# Mutating a minibinder against carbon monoxide dehydrogenase

How can a small helical protein grip a surface that mixes oily side chains, charged arginines and exposed backbone? Covering nonpolar groups is generally favorable, but any polar group that gives up its water needs a new partner. That is the problem facing a 64-residue minibinder at this site on carbon monoxide dehydrogenase from Acidobacteriota.

The target sequence, possibly one domain of the protein: MALHASGDIAVDVPPDEAFAFLQDPHRLARCIPGCRDLREIGPNRYTATLTSRVAFMTLSFKVTIEIVRIDPPHGIEAAITGDAVGLAGHVAATATVRLTPEGEHQTKVRYMTDVALTGRLGGLGEPVFRSTSAQLAREFGANLKKALEAQPTGTAA

The starting binder: PPGLSPEERRELRRRAAKFLLRKLSSPDEEAARKVEAIVRDFYRRNGPDPDEDDLAAEVFERAR

Computed backbone of the complex, before any changes:
Amino acid sequence: MALHASGDIAVDVPPDEAFAFLQDPHRLARCIPGCRDLREIGPNRYTATLTSRVAFMTLSFKVTIEIVRIDPPHGIEAAITGDAVGLAGHVAATATVRLTPEGEHQTKVRYMTDVALTGRLGGLGEPVFRSTSAQLAREFGANLKKALEAQPTGTAA
Amino acid sequence: PPGLSPEERRELRRRAAKFLLRKLSSPDEEAARKVEAIVRDFYRRNGPDPDEDDLAAEVFERAR
């Protein structure tokens, strides 16, 4: 089954500062709800555990994240693959973050994910995951805005 | 579900989650398909944001 989630936010930081943030995977991962144990296992390759509540279930995935494209200063793209912990479920996803200047000290951030779930989890159907994916997208945007605007740059708007 | 306390609702959700995940992880494909069908049918009838306590009650009652 397939899921799509996206969002955009406006942040009061220069585009170069926003892009520099995207180059710090540990800070970026902290914006992802339920992401923990991020570990670099090679150039542009990481492992992590993603835990999320879907309906009344708590599901965890062990994932490998590969940064497959870095397009300075415009954005990044990642490929994510992994398996559910304790049941037959496989995830394959792409995620992009794109930056557009909105002025000298403002940046529009657009983020998108396309997720394929297979195995027993895929059999639950897209509607069971839709509310959670929309919520995670909103939380990611809110977390990212907060993190970006809290940076101690001293730059005035 | 009517007649349940907040504690009873939390226990219902916990038991339903445990039951559902056990069936989804089972080598018994028929059991897994049964719980999948129950969940798909519930969402079809109730929309994308159903009451989680109602879903838990239905899974617990129908899939046992």

All structures and binding effects described here are computed predictions, not laboratory measurements. Each mutant is made from the template, the best binder so far, and compared with it.

## V39Y+R40Y

Q: On binder helix 2, Val39 and Arg40 both touch target Leu124, and Arg40 hydrogen-bonds to the backbone of target Gly123. What happens when both become tyrosine?

A: The mutant comes out behind in the prediction and is dropped. Tyr39 reaches target Met57, Leu124 and Val128, but Tyr40 loses the hydrogen bond and only grazes Leu124. Either that loss or crowding by the new rings could be responsible.

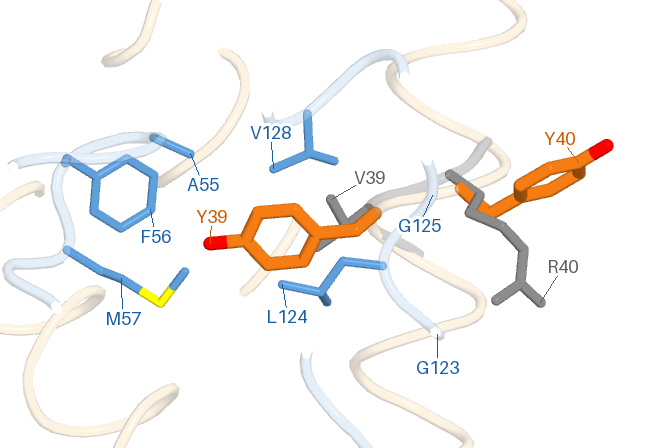
V39Y+R40Y near target Met57, Gly123, Leu124 and Val128, with old side chains gray, new ones orange and target residues blue. These views use one predicted model apiece and draw its polar contacts as dashes; some don't hold up in repeat predictions, and the text doesn't count them.

## Y43E

Q: Further along binder helix 2, Tyr43 lies against target Pro127 and Val128. What does glutamate do here?

A: It is predicted to diminish binding sharply, so tyrosine stays. No reliable bound arrangement emerges, plausibly because a carboxylate is costly to bury against nonpolar residues and cannot cover them as a ring does.

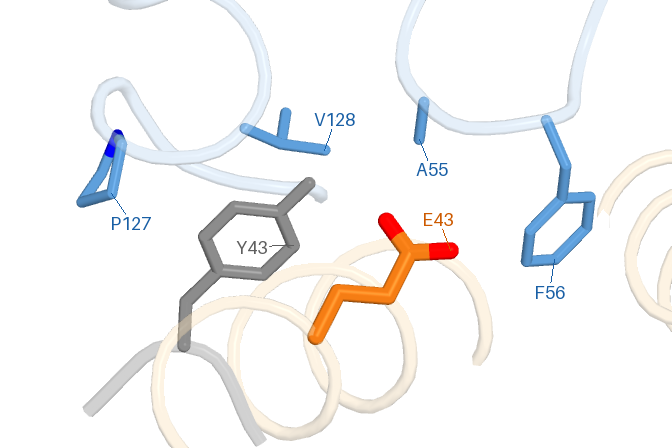
Y43E overlaid on the template's pose, near target Pro127 and Val128.

## S25D

Q: Ser25, at the end of binder helix 1, touches target Leu87. How does aspartate compare?

A: Predicted binding is about the same, and the template stands. Asp25 keeps the contact and adds a hydrogen bond to the backbone of target Ala88. The cost of stripping water from the charge may cancel that gain.

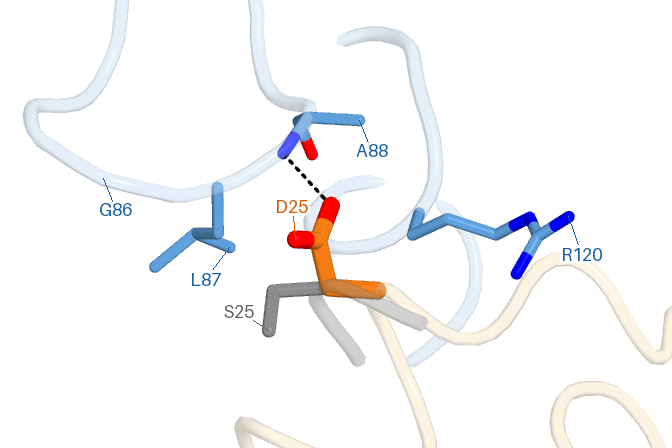
S25D beside target Gly86, Leu87 and Ala88.

## L24Q+D49L

Q: Leu24 on binder helix 1 contacts target Arg120 and Leu124, with a backbone hydrogen bond to Arg120. Asp49, in a binder loop, brushes target Ser131. What if they become glutamine and leucine, respectively?

A: The pair falls far behind in the prediction and is discarded. Its placement on the target is uncertain. Making the well-packed Leu24 polar seems the likelier cause, though neither mutation is tested alone.

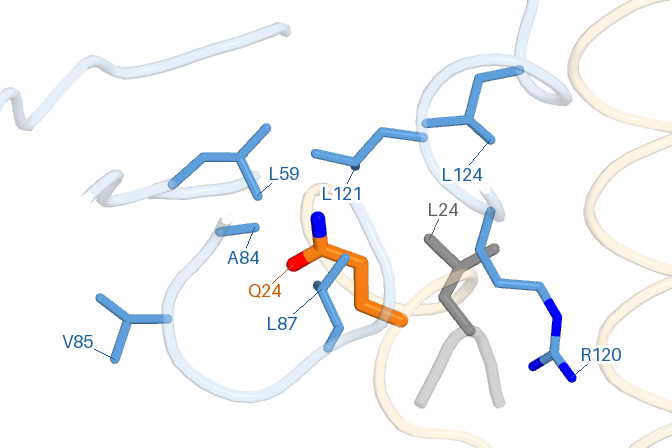
L24Q overlaid on the template's pose, near target Arg120, Leu121 and Leu124.

## E36A+A56M

Q: Glu36 on binder helix 2 rests against target Gly123, and Ala56 on helix 3 against target Phe56. What follows from alanine at 36 and methionine at 56?

A: The mutant comes out level in the prediction and is not adopted. Both positions keep their partners. Contacts shift elsewhere, including a new salt bridge from binder Glu29 to target Arg120. Both mutations may be tolerated, or their effects may offset each other.

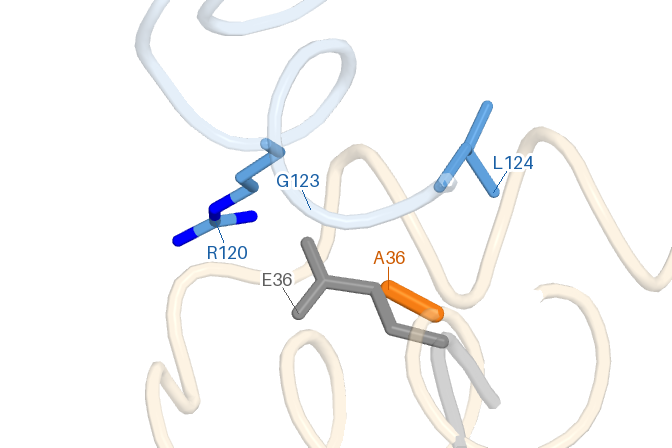
E36A beside target Arg120, Gly123 and Leu124.

## P48E

Q: Binder loop residue Pro48 only skims target Pro127, Arg130 and Ser131. What does glutamate bring?

A: Predicted binding hardly moves, so proline remains. Glu48 forms a salt bridge with target Arg130 and a backbone hydrogen bond to Ser131. Among other shifts, binder Arg13 and Leu20 lose touch with target Phe56, perhaps offsetting the new polar contacts.

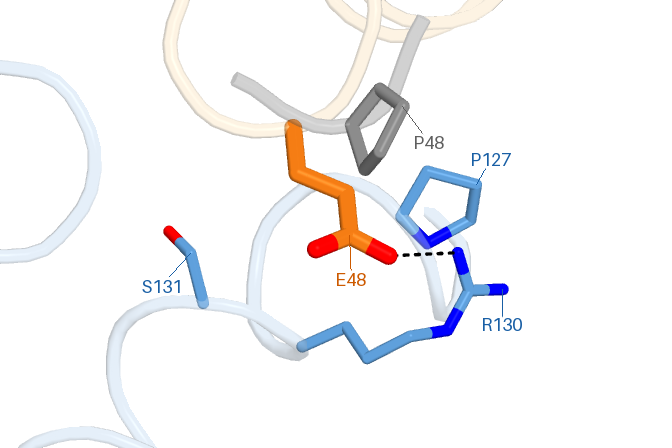
P48E beside target Pro127, Arg130 and Ser131.

## E36Q

Q: Binder Glu36 sits against target Gly123. What happens with glutamine, similar in shape but uncharged?

A: This is predicted to boost binding greatly, and the mutant becomes the template. Gln36 still touches Gly123 and now hydrogen-bonds to the backbone of target Arg120. An amide can donate a hydrogen to a backbone carbonyl, which a carboxylate cannot. Since E36A+A56M also removes the charge but gains nothing, the new bond probably matters.

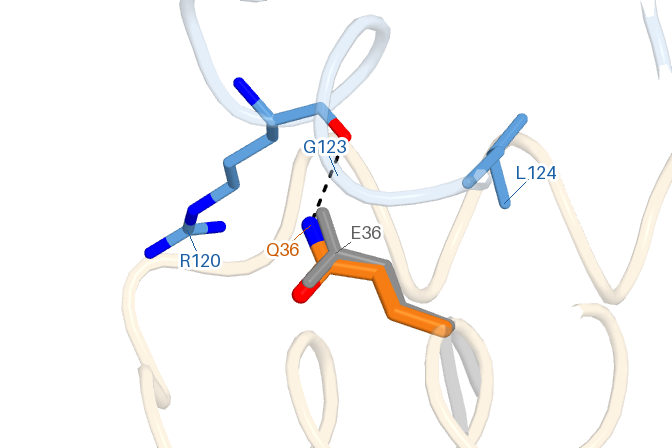
E36Q beside target Arg120, Gly123 and Leu124.

## E52H+F60L

Q: On binder helix 3, Glu52 forms a salt bridge with target Arg53 and touches target Ala55, while Phe60 has no lasting target contact. How do histidine at 52 and leucine at 60 fare?

A: They come out ahead in the prediction and join E36Q in the template. His52 keeps the Ala55 contact without the salt bridge, and Leu60 stays off the interface. These contacts do not explain the gain, and neither mutation can be credited alone.

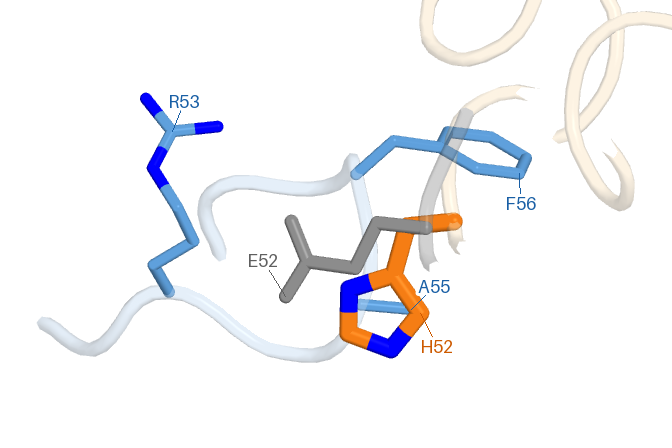
E52H beside target Arg53, Ala55 and Phe56.

## S25A

Q: In this template, binder Ser25 hydrogen-bonds to the backbone of target Gly86. What if alanine removes its hydroxyl?

A: The prediction is essentially unchanged, and serine is kept. Ala25 merely grazes target Gly86, Leu87 and Arg120, suggesting that the lost bond contributes little.

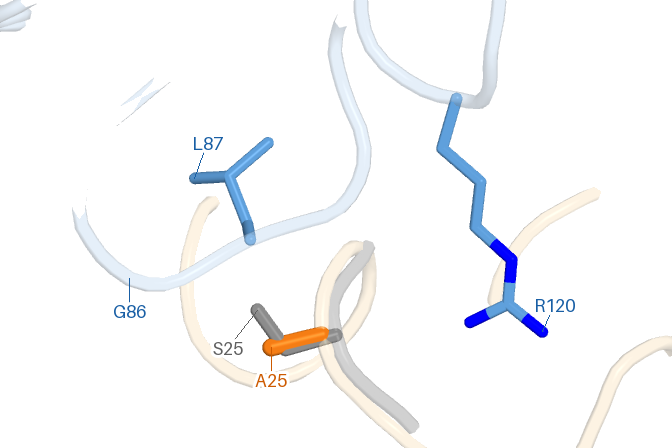
S25A beside target Gly86, Leu87 and Arg120.

## R62K

Q: Arg62 on binder helix 3 has no consistent partner on the target. What does lysine change?

A: Little changes in predicted binding, and the template stands. Lys62 preserves the charge and likewise stays clear of the target, which probably explains the tie.

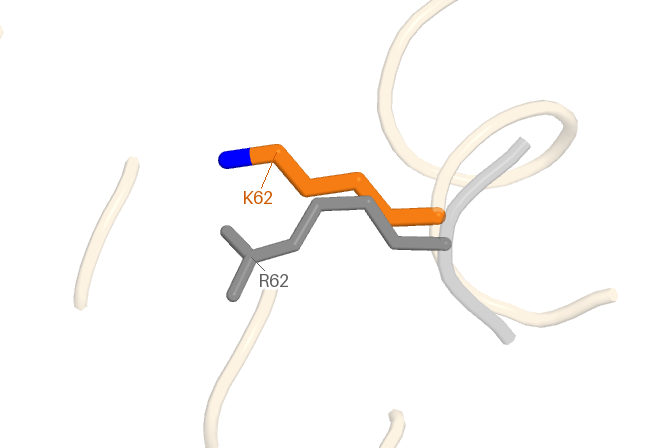
R62K, with no target residue close enough to draw.

## V39M+Y43A

Q: Binder Val39 touches target Leu124, and binder Tyr43 covers target Pro127 and Val128. What if the first grows to methionine while the second shrinks to alanine?

A: The prediction puts this mutant far behind, and it is set aside. Met39 adds a contact with Val128, but Ala43 reaches only Pro127. Together with Y43E, this points to the missing ring, although methionine could share the blame.

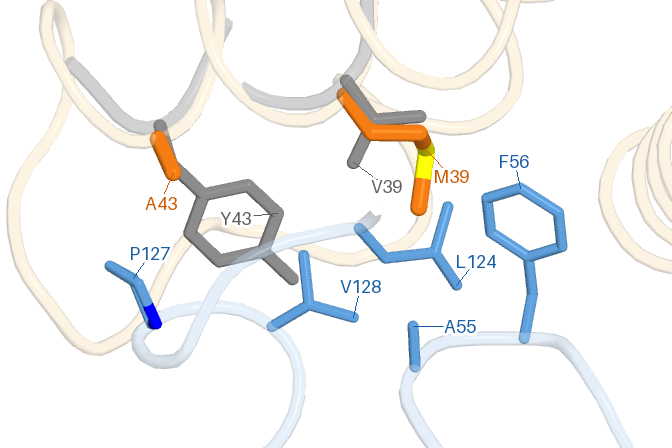
V39M+Y43A near target Leu124, Pro127 and Val128.

## A56L

Q: Binder Ala56 meets the ring of target Phe56. How does the larger leucine fare?

A: It is predicted to diminish binding strongly, so alanine stays. Leu56 still touches the ring, but binder Arg13 and Ala16 lose it, and binder Ala17 loses target Met57. Branched leucine may wedge helix 1 away, whereas the flexible methionine in E36A+A56M could bend aside.

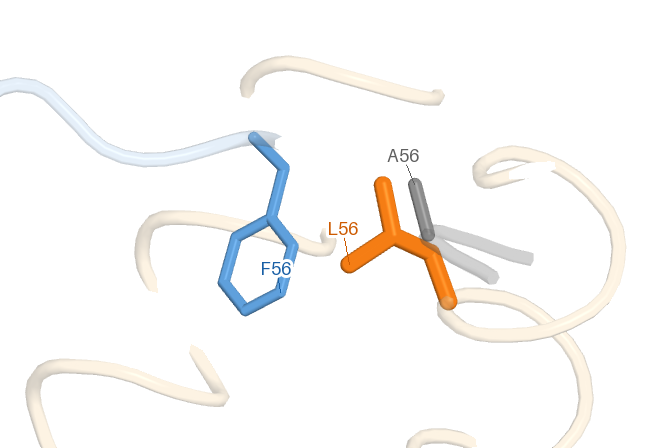
A56L beside target Phe56.

## E61R

Q: Glu61 on binder helix 3 makes no persistent target contact. What does reversing its charge with arginine do?

A: The mutant ties in the prediction and is not carried forward. Arg61 finds no target partner either, so charge here seems to matter little.

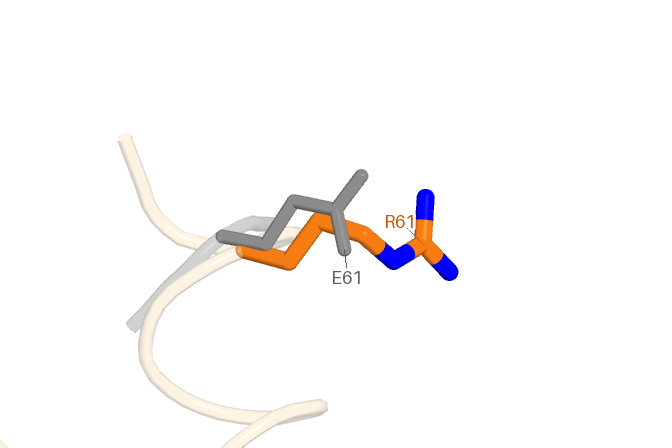
E61R, with no target residue close enough to draw.

## L21A+R40I

Q: Leu21 on binder helix 1 touches target Met57, while binder Arg40 bonds to the target's Gly123 backbone and touches its Leu124. What about alanine at 21 and isoleucine at 40?

A: Predicted binding holds roughly steady, and the template is retained. Ala21 loses Met57, and Ile40 keeps Leu124 without the hydrogen bond. Both lost contacts look dispensable, though new ones, such as binder Val59 against target Phe56, may compensate.

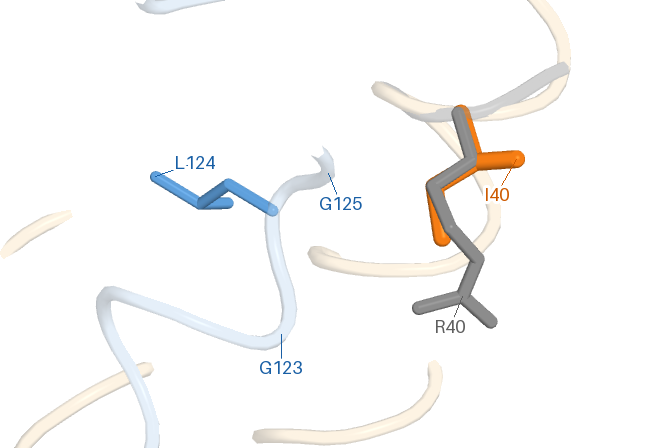
R40I beside target Gly123, Leu124 and Gly125.

## L20F+V39R

Q: Leu20 on binder helix 1 nestles against target Phe56 and Met57, and binder Val39 against target Leu124. What happens with phenylalanine at 20 and arginine at 39?

A: This pair comes out far behind in the prediction and is dropped. The binder finds no dependable docking position. Arginine would bring charge into a nonpolar patch, and phenylalanine may crowd target Phe56, but their effects cannot be separated.

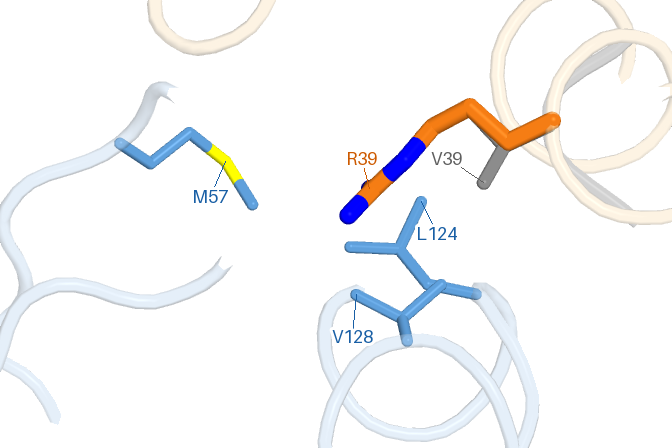
V39R overlaid on the template's pose, near target Met57, Leu124 and Val128.

## A16F

Q: Ala16 on binder helix 1 also borders target Phe56. What does phenylalanine do in its place?

A: Predicted binding is greatly diminished, and alanine remains. Phe16 touches the target ring, as does binder His52, but binder Leu20 and Leu55 lose it and binder Ala17 loses target Met57. The added bulk appears to displace the surrounding packing.

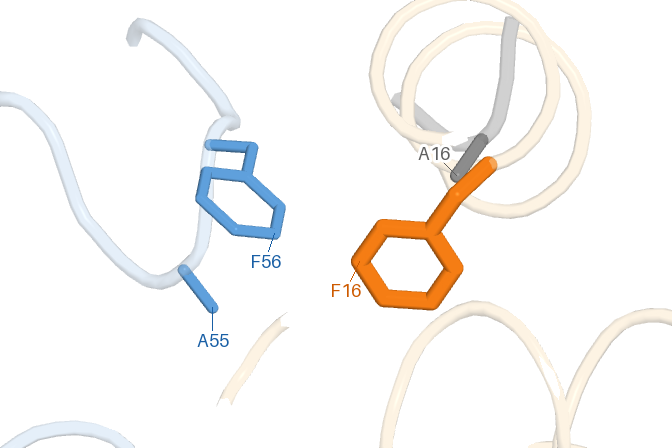
A16F beside target Ala55 and Phe56.

## S26T

Q: Binder loop residue Ser26 makes a backbone hydrogen bond to target Arg120. How does threonine compare?

A: The two finish about even in the prediction, so serine stays. Thr26 preserves the bond, as is reasonable for an interaction made through the backbone.

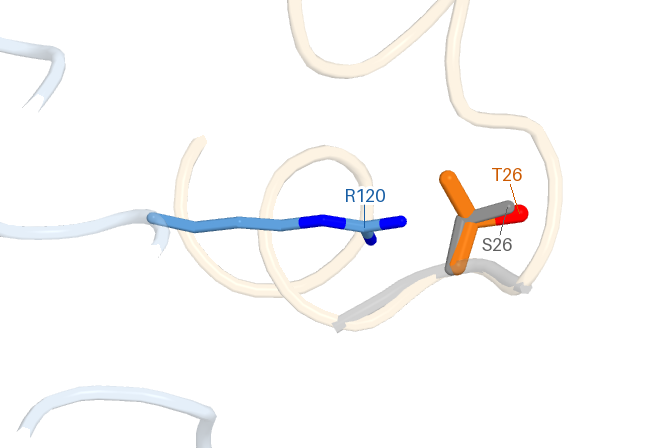
S26T beside target Arg120.

## Q36D+A56M

Q: Binder Gln36 bonds to the target's Arg120 backbone and touches its Gly123, while binder Ala56 meets target Phe56. What results from aspartate at 36 and methionine at 56?

A: The combination is predicted to diminish binding severely and is rejected. No trustworthy complex is modelled. Methionine appears tolerated in E36A+A56M, so suspicion falls on aspartate. It cannot donate glutamine's hydrogen bond and, being shorter than glutamate, may be less able to turn its charge toward water.

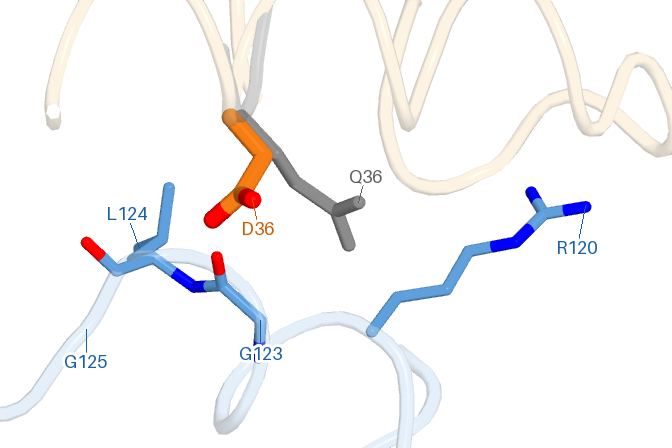
Q36D overlaid on the template's pose, near target Arg120, Gly123 and Leu124.

## A32D

Q: Ala32 on binder helix 2 lies against target Arg120. What happens when it becomes aspartate?

A: The mutant lands far behind in the prediction, leaving the template unchanged. Asp32 keeps the contact and adds a salt bridge with Arg120, so the contacts alone do not explain the loss. Partial burial of the charge, or aspartate's low helix propensity, may outweigh the pairing.

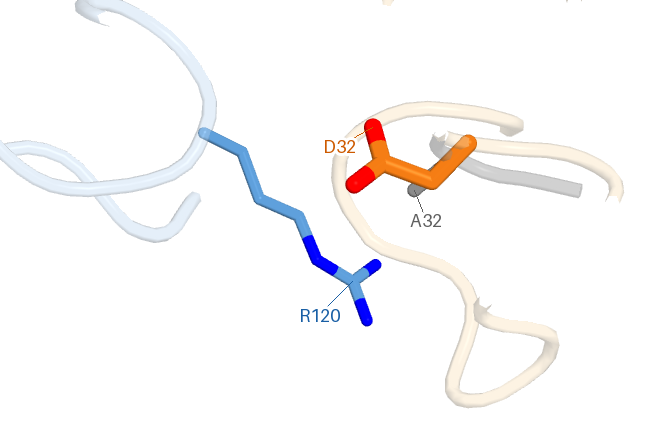
A32D beside target Arg120.

## E36Q+E52H+F60L

The best design overall carries E36Q+E52H+F60L. It comes out far ahead of the starting binder in the prediction, with a confidently modelled interface.

Its sequence: PPGLSPEERRELRRRAAKFLLRKLSSPDEEAARKVQAIVRDFYRRNGPDPDHDDLAAEVLERAR

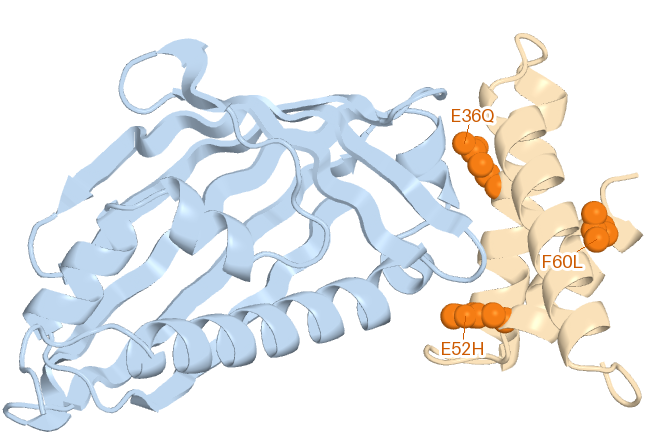
The whole final complex, with the target pale blue, the binder pale orange and the E36Q+E52H+F60L side chains as orange spheres.

## What does this target want from a binder?

The predictions favor closely fitted nonpolar packing on two patches. Target Phe56 and Met57 sit in a cradle formed by binder Arg13, Ala16, Ala17, Leu20, Leu55 and Ala56. Binder position 16 does best small, and position 56 suits alanine and perhaps flexible methionine. Target Leu124, Pro127 and Val128 are covered by binder Leu24, Val39 and Tyr43, where aliphatic side chains at 24 and 39 and a ring at 43 appear preferred, though much of that evidence comes from paired mutations.

Around target Arg120, the predictions favor uncharged partners: backbone hydrogen bonds at binder positions 24 and 26, alanine at 32 and, above all, glutamine at 36 to bond with the target backbone. Binder His52 and Leu60 are favored as a pair, while positions 25, 26, 61 and 62 tolerate the mutations tried.

The predictions argue against polar or charged groups on the nonpolar patches, phenylalanine at binder position 16, leucine at 56, and aspartate at 32 and probably 36. An added salt bridge is no guarantee of better predicted binding, so preserving the snug fit comes first.